Side-chain swaps in a nanobody designed against a plasmid stabilization protein

The target is a plasmid stabilization protein from Azospirillaceae.

Target sequence: MNYSVAPLVLDDLDEIYAYVEDIEDENGADVVIDDLYNAFAKISSSPGMGHRRQDLTDHDVFFWTALKRYAVVYRKTSPIAIVRVIPWRRMEPVLLTAAGGFRI

Starting nanobody, numbered sequentially along the chain: DVQLVESGGGVVQPGGSLRLSCVASGYTLKNDFFGWYRQAPGKEREKVAHIFPYLFARYADSAKGRFTISRDESKNTVYLQMNSLRPEDTAAYYCRARLLKNLIDYWGQGTLVTVSS

Co-folded model of the target and the binder:
């Protein structure tokens, strides 16, 4: 595995799964989670694809949009560190106060 | 060829325990989706539990607190530990894998669990 996953990401994925399962069904939720893990692999192989959002946070993190609706927040460390996965619709700066909690 | 083979089913009294095994062959277990499903006679198949990488596991309400999904990569096996079994847990139990690389679903043939006095 060419990336690490911060503990908060597991909570993020659990919340996303529950939401999609409720709105669609368990197959839809399964597919979304599979696609998010696929996005983590893509970020790990091409970490320059993401961009900074200084309007949201001063932390040294990058943002990449997965599935047209999720912000994958990561640090360019060795290995790449996935620190949050947040729907853009629900994005706000307070959610990123823990983005630096996984430090090298 | 990828194959999933379940075992560990049987007849058990209410309150008893069983551990189901799902052995994969034709590929090595990694960061893939694994789930346990069941189908009672006359009912639709329902999810019991599933697990993703980093032990991200979820359970149906009927299974929470009683069942535990796990995996052992050294044995290429996924387990379902079932405790405090009830008659309504009687069903055929199926293992499912969806591989990250190709998103193809693989299903086992099933193992029967009967919970009765």

All structures and effects on binding described here are computational predictions, with nothing measured in the laboratory.

1. The first mutant combines Y54L and L55N in the nanobody's CDR2, and predicted affinity increases. Y54 lay against target V5 and Y37, whereas the leucine keeps V5 and trades Y37 for M1, toward the target's N-terminus. Position 55 has no consistent partner before or after, and nanobody K47 loses its salt bridge to target E26. Leucine plausibly suits the nonpolar M1 and V5, but the gain cannot be assigned to either swap alone. This mutant becomes the working design.

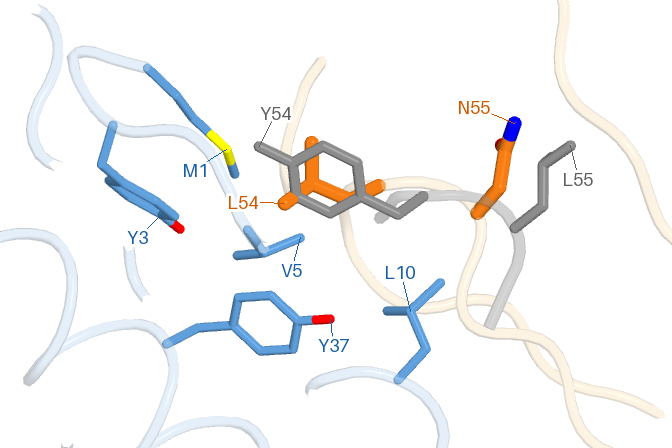
Y54L and L55N near target M1, V5 and Y37, with old side chains in gray, new ones in orange and target residues in blue. Here and below, any dashes link polar atoms that lie close in one sampled model; the text follows the consensus of the predictions, so the two can differ.

2. Pairing P53A with R58T, both in CDR2, is predicted to be deleterious. The mutant cannot be placed reliably on the target, so only the old contacts offer clues. P53 touched target M1 and Y37, with a backbone hydrogen bond to Y37. R58 formed salt bridges with target D14 and E21, hydrogen-bonded to the D14 backbone and rested against Y17. A short, neutral threonine is unlikely to replace those interactions, though the alanine may also contribute.

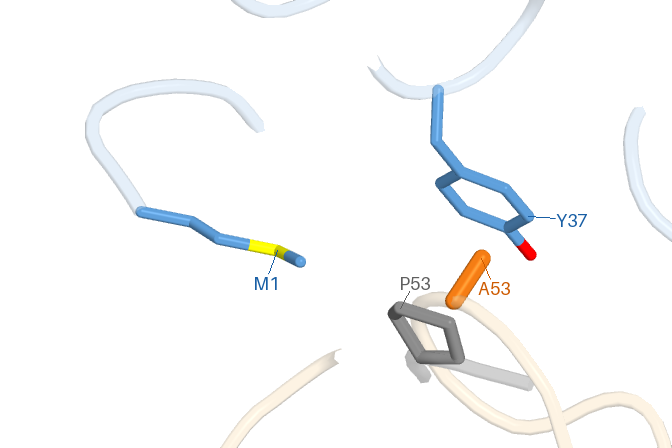
P53A overlaid on the working design's pose, beside target M1 and Y37.

3. With F56T and R58K in CDR2, predicted affinity is much lower, and no dependable binding mode emerges. The F56 ring covered target L13, D14 and I33, a largely nonpolar patch that threonine would fill poorly. Lysine retains the charge of R58 but lacks its broad guanidinium group, which can share hydrogen bonds among several acceptors. Either loss could account for the result.

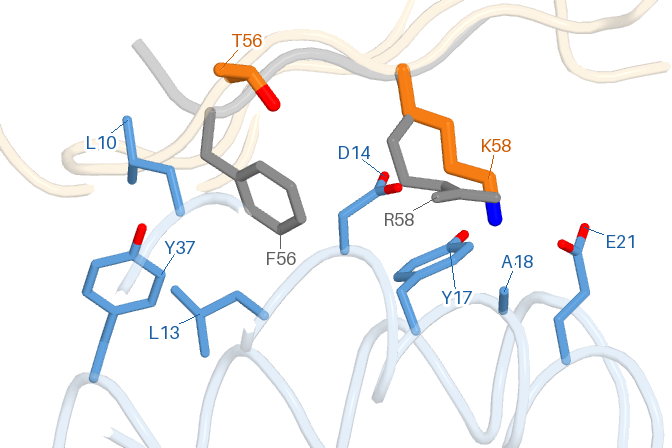
F56T and R58K overlaid on the working design's pose, near target L13, D14, Y17 and E21.

4. The mutant carrying L54I in CDR2 and R98K in CDR3 is expected to be a far weaker binder. Its position on the target is uncertain. Previously, L54 contacted target M1 and V5, and R98 formed a salt bridge with target D34. Both swaps look conservative, yet isoleucine branches closer to the backbone than leucine, and lysine has less reach than arginine. Shape may therefore matter at one or both sites even when chemical class is preserved.

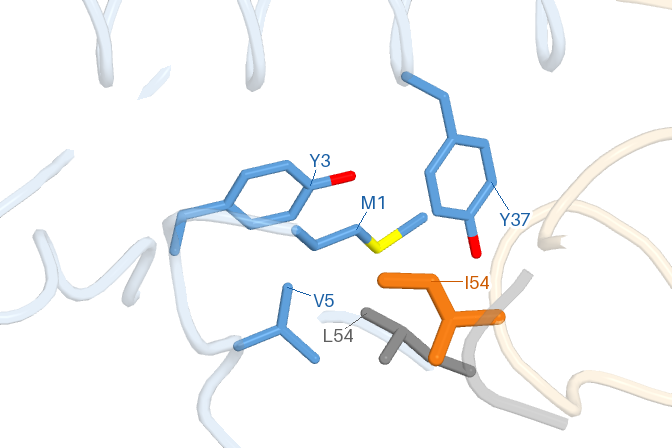
L54I overlaid on the working design's pose, near target M1, Y3, V5 and Y37.

5. P53N alone is predicted to be roughly neutral, although the nanobody shifts on the target. The asparagine meets target L10 in place of the proline's partners, M1 and Y37. Nanobody F33 gains contact with target Y17, and the nanobody's own Y37 touches and hydrogen-bonds to target E26. Meanwhile, nanobody K47 loses its salt bridge to target D30, F52 leaves target Y37, and L54 leaves V5. Gains and losses appear to cancel, and the working design keeps its proline.

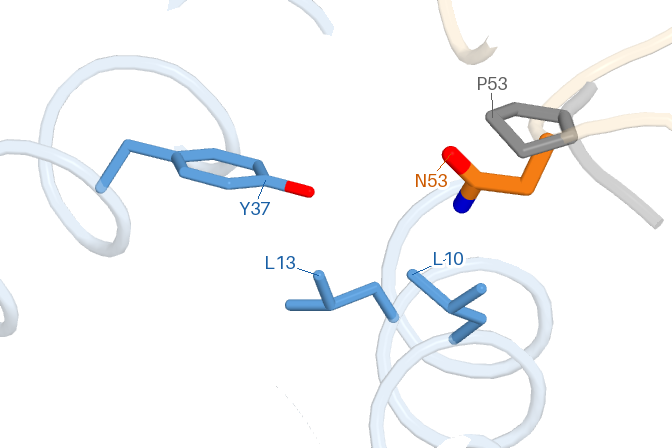
P53N with the earlier nanobody overlaid on the new pose, near target L10, L13 and Y37.

6. Next come F52R and L54F in CDR2, and predicted affinity increases sharply. F52 lay against target Y17, D30, I33 and Y37. The arginine gives up Y17 but keeps the others, adding salt bridges to D30 and D34 and a hydrogen bond to the D30 backbone. Arginine seems well matched to this helix, offering a nonpolar stem to I33 and Y37 and a charged tip to the aspartates.

At position 54, the phenylalanine spreads across target Y3, S4 and V5, where leucine touched M1 and V5. Nanobody K47 also recovers its salt bridge to target E26. The swaps share the credit, and both enter the working design.

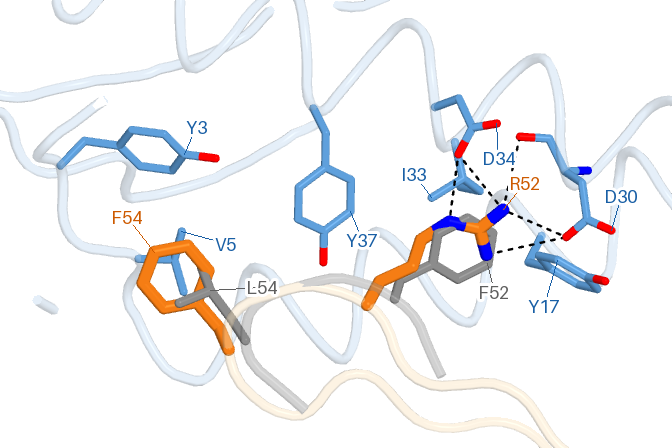
F52R and L54F among target Y3, V5, D30, I33, D34 and Y37.

7. R58E reverses a charge in CDR2 and is predicted to be strongly deleterious. No reliable complex is obtained. The arginine paired with target D14 and E21 while resting on Y17. A glutamate in the same place would face those carboxylates with a negative charge of its own, so lost attraction and added repulsion are the likely causes.

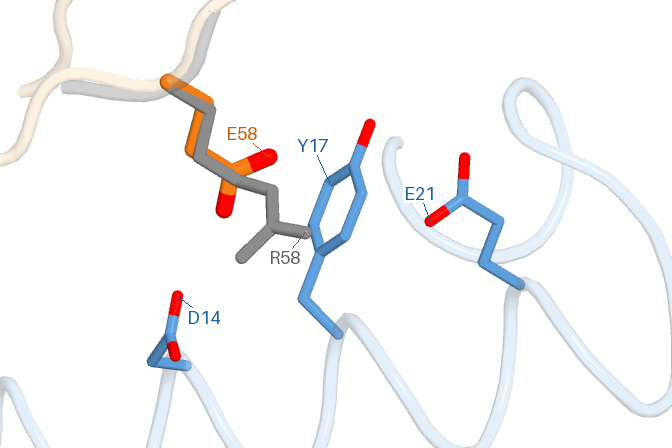
R58E overlaid on the working design's pose, facing target D14, Y17 and E21.

8. When N31Y in CDR1 accompanies R58F, predicted affinity decreases steeply. The tyrosine makes fuller contact with target M1 than the asparagine did, and nanobody L100 picks up target Y37 and a backbone hydrogen bond to N38. F58 still lies against target Y17, but the salt bridges to D14 and E21 disappear, and nanobody F56 loses target I33. The missing charge probably outweighs the added contacts, although this pair does not isolate it.

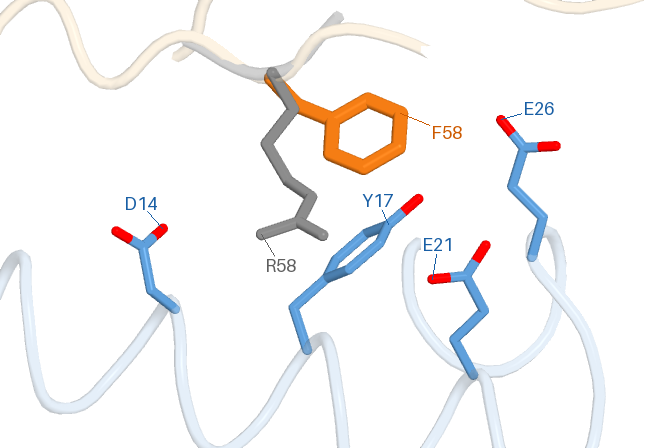
R58F with target D14, Y17, E21 and E26.

9. The CDR3 swap R98T gives a lower predicted affinity. R98 formed a salt bridge with target D34, while the short, uncharged threonine finds no lasting partner. With no other swap involved, the result suggests that this bridge is useful even though nanobody R52 also engages D34.

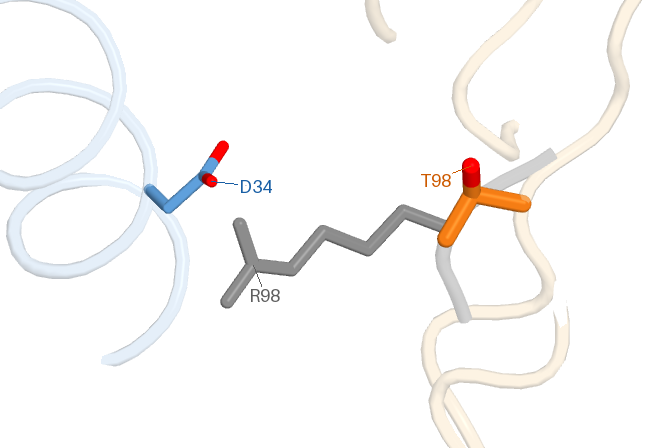
R98T near target D34.

10. Combining R52K with L103H in CDR3 is expected to yield a much weaker binder. K52 keeps target I33 and Y37 and the salt bridge to D34, but loses all of the arginine's interactions with D30. H103 contacts target D34, where leucine only grazed N38, and nanobody F56 and L100 gain target Y17 and Y37, respectively. Lysine seems unable to span the aspartates as arginine does, though the histidine may share the blame.

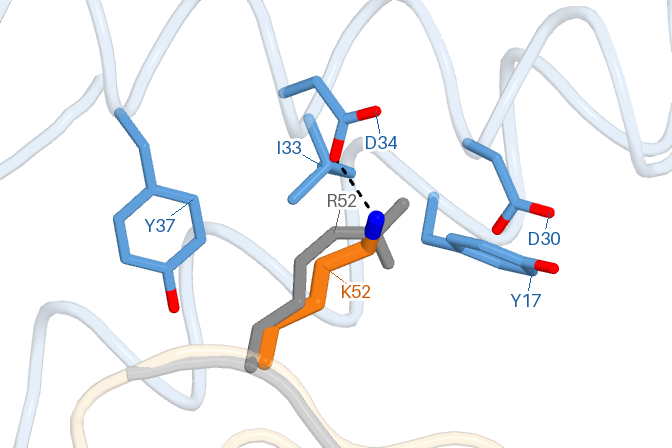
R52K near target D30, I33, D34 and Y37.

11. For P53L together with R98Q, predicted affinity is far lower. Leucine preserves the proline's contact and backbone hydrogen bond with target Y37, but glutamine forfeits the salt bridge to D34 and gains no stable replacement. Nanobody F54 loses target S4, while F56 gains Y17. The drop is larger than with R98T alone, which hints that replacing the proline carries a cost too, although glutamine and threonine need not behave alike.

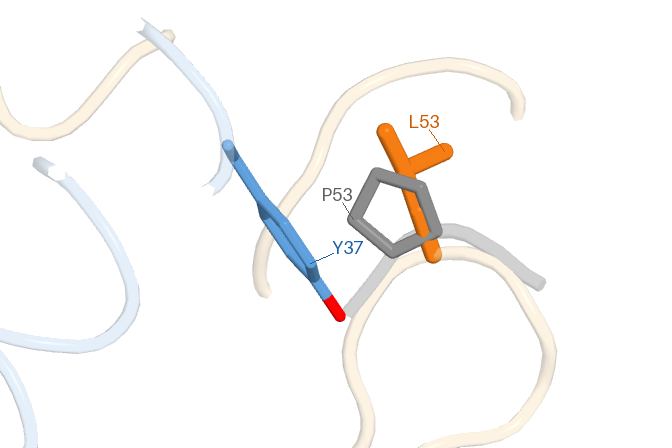
P53L beside target Y37.

12. P53M on its own is predicted to be deleterious. Methionine retains the interactions with target Y37 and reaches Y3 as well, but nanobody F54 loses target S4 and F56 loses I33. The longer side chain may displace its aromatic neighbors, so that a local gain costs contacts elsewhere in CDR2. Proline itself may not be essential, since asparagine was tolerated in an earlier background with a shifted pose.

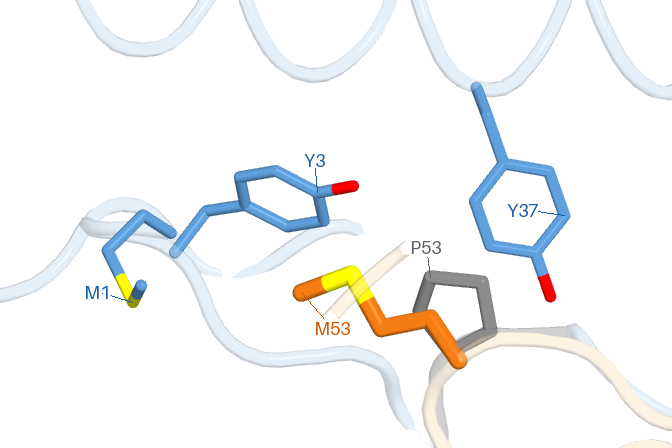
P53M near target M1, Y3 and Y37.

13. Predicted affinity decreases greatly with R52T and the CDR3 swap L100V, and the mutant has no well-defined placement. R52 linked target D30 and D34 while lying against I33 and Y37, and L100 touched D34. Both replacements are shorter and branch near the backbone. Threonine also removes the charge, making it the likelier culprit, but the effects are not separated here.

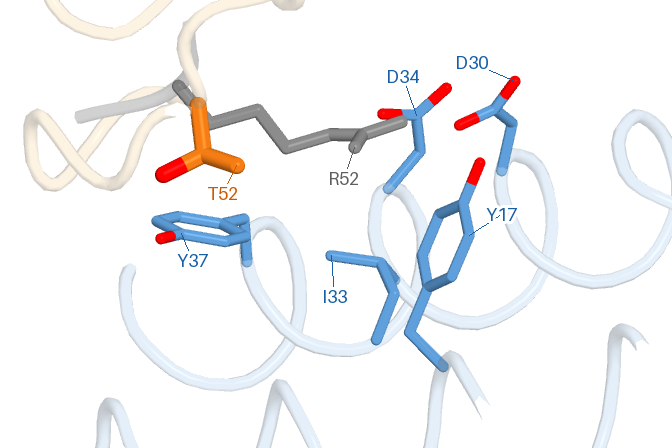
R52T overlaid on the working design's pose, near target D30, I33, D34 and Y37.

14. The R58G mutant is expected to be a substantially weaker binder. Glycine maintains none of the arginine's contacts with target D14, Y17 or E21. The effects also spread along CDR2: R52 loses its hydrogen bond to the backbone of target D30, and F54 loses S4. Glycine introduces no repelling charge, so R58 appears to contribute in its own right, perhaps also by steadying the loop.

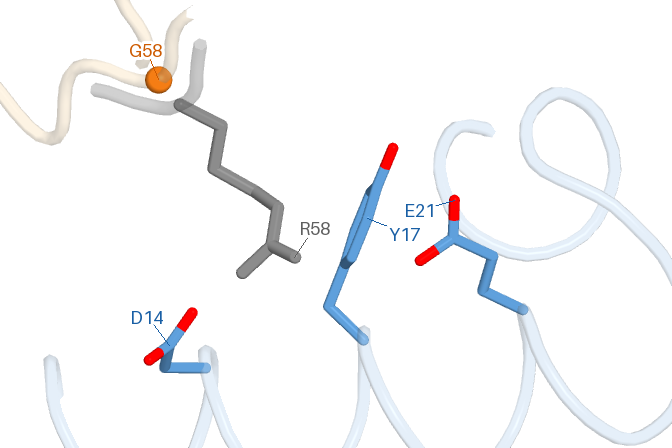
R58G near target D14, Y17 and E21.

15. F54S is predicted to be highly deleterious, leaving no trustworthy docked structure. The phenylalanine covered target Y3, S4 and V5 in the N-terminal loop. Serine is small and polar, and would probably leave much of that surface uncovered. This single swap shows how much the modelled complex depends on position 54, though it does not reveal how much of the earlier gain came from L54F.

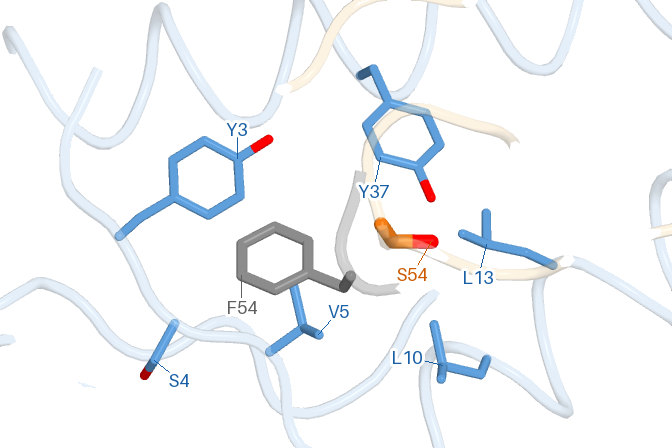
F54S overlaid on the working design's pose, near target Y3, S4, V5 and Y37.

16. With F54N, predicted affinity is also far lower, and the binding mode is again unresolved. Asparagine is larger than serine, but its polar amide is a poor substitute for a ring lying across target Y3, S4 and V5. Taken together, the serine and asparagine mutants suggest that this site needs a sizable nonpolar surface.

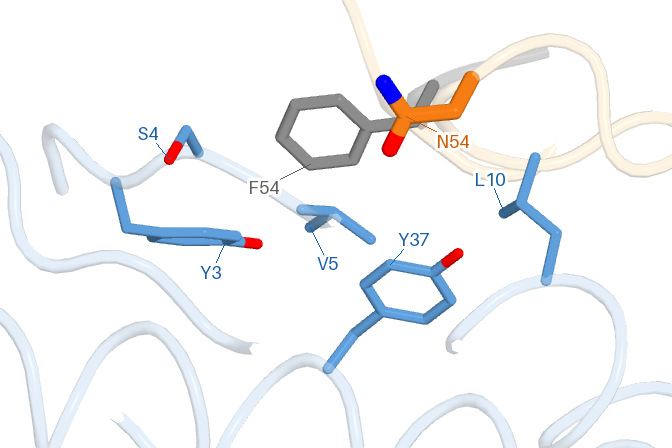
F54N overlaid on the working design's pose, near target Y3, S4, V5 and Y37.

17. A57I, in CDR2, is predicted to be beneficial. Neither alanine nor isoleucine makes persistent contact with the target. Elsewhere, nanobody L100 gains target Y37, and K47 loses its salt bridge to target E26. These contacts do not clearly explain the gain. Because position 57 lies between F56 and R58, the larger side chain might support their conformation, but that is conjecture. The swap joins the working design.

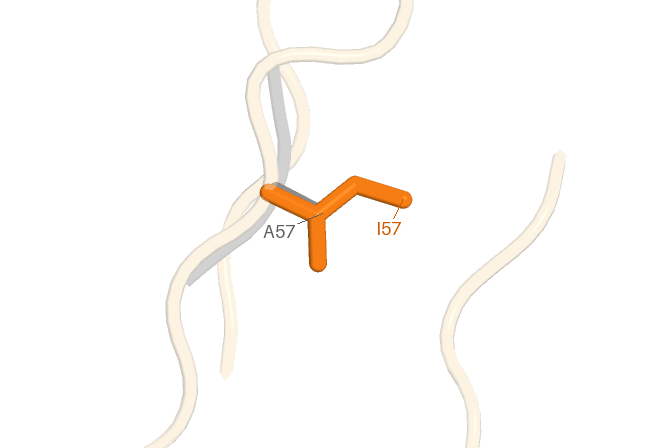
A57I, with no target residue close enough to be drawn.

The best design overall comes from mutant 17 and differs from the start by F52R, Y54F, L55N and A57I, all in CDR2. Its interface is modelled with confidence, and its predicted affinity is far higher than that of the starting nanobody.

Final nanobody: DVQLVESGGGVVQPGGSLRLSCVASGYTLKNDFFGWYRQAPGKEREKVAHIRPFNFIRYADSAKGRFTISRDESKNTVYLQMNSLRPEDTAAYYCRARLLKNLIDYWGQGTLVTVSS

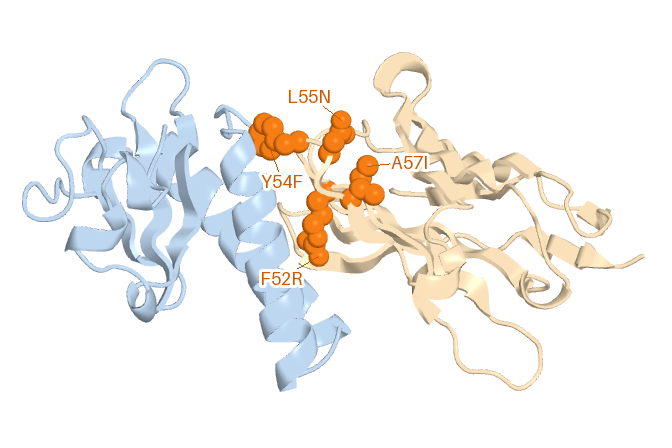
The whole final complex, with the target in pale blue, the nanobody in pale orange and side chains that differ from the start as orange spheres.

Against this target, the predictions favor arginines facing the acidic residues of the helices. Nanobody R52 pairs with target D30 and D34, R58 with D14 and E21, and R98 with D34. Every mutant that replaces one of these arginines has lower predicted affinity. That includes the lysine mutants, although each of those carries a second swap. Framework K47 adds a salt bridge to target D30 and a hydrogen bond to Y17, while its bridge to E26 appears dispensable.

The predictions also favor nonpolar cover beside these charges: phenylalanine at 54 over target Y3, S4 and V5, and a compact proline at 53 against target Y37. F56 over target L13 and I33 looks worth keeping, though it is never changed alone. Nanobody H50 on target Y17 and L100 on M1 and Y37 add further cover, and isoleucine at 57 seems to help indirectly. The swaps to avoid, on this computed evidence, are those that remove or reverse the arginine charges, put a small polar residue at 54, or add bulk at 53 at the expense of the neighboring rings.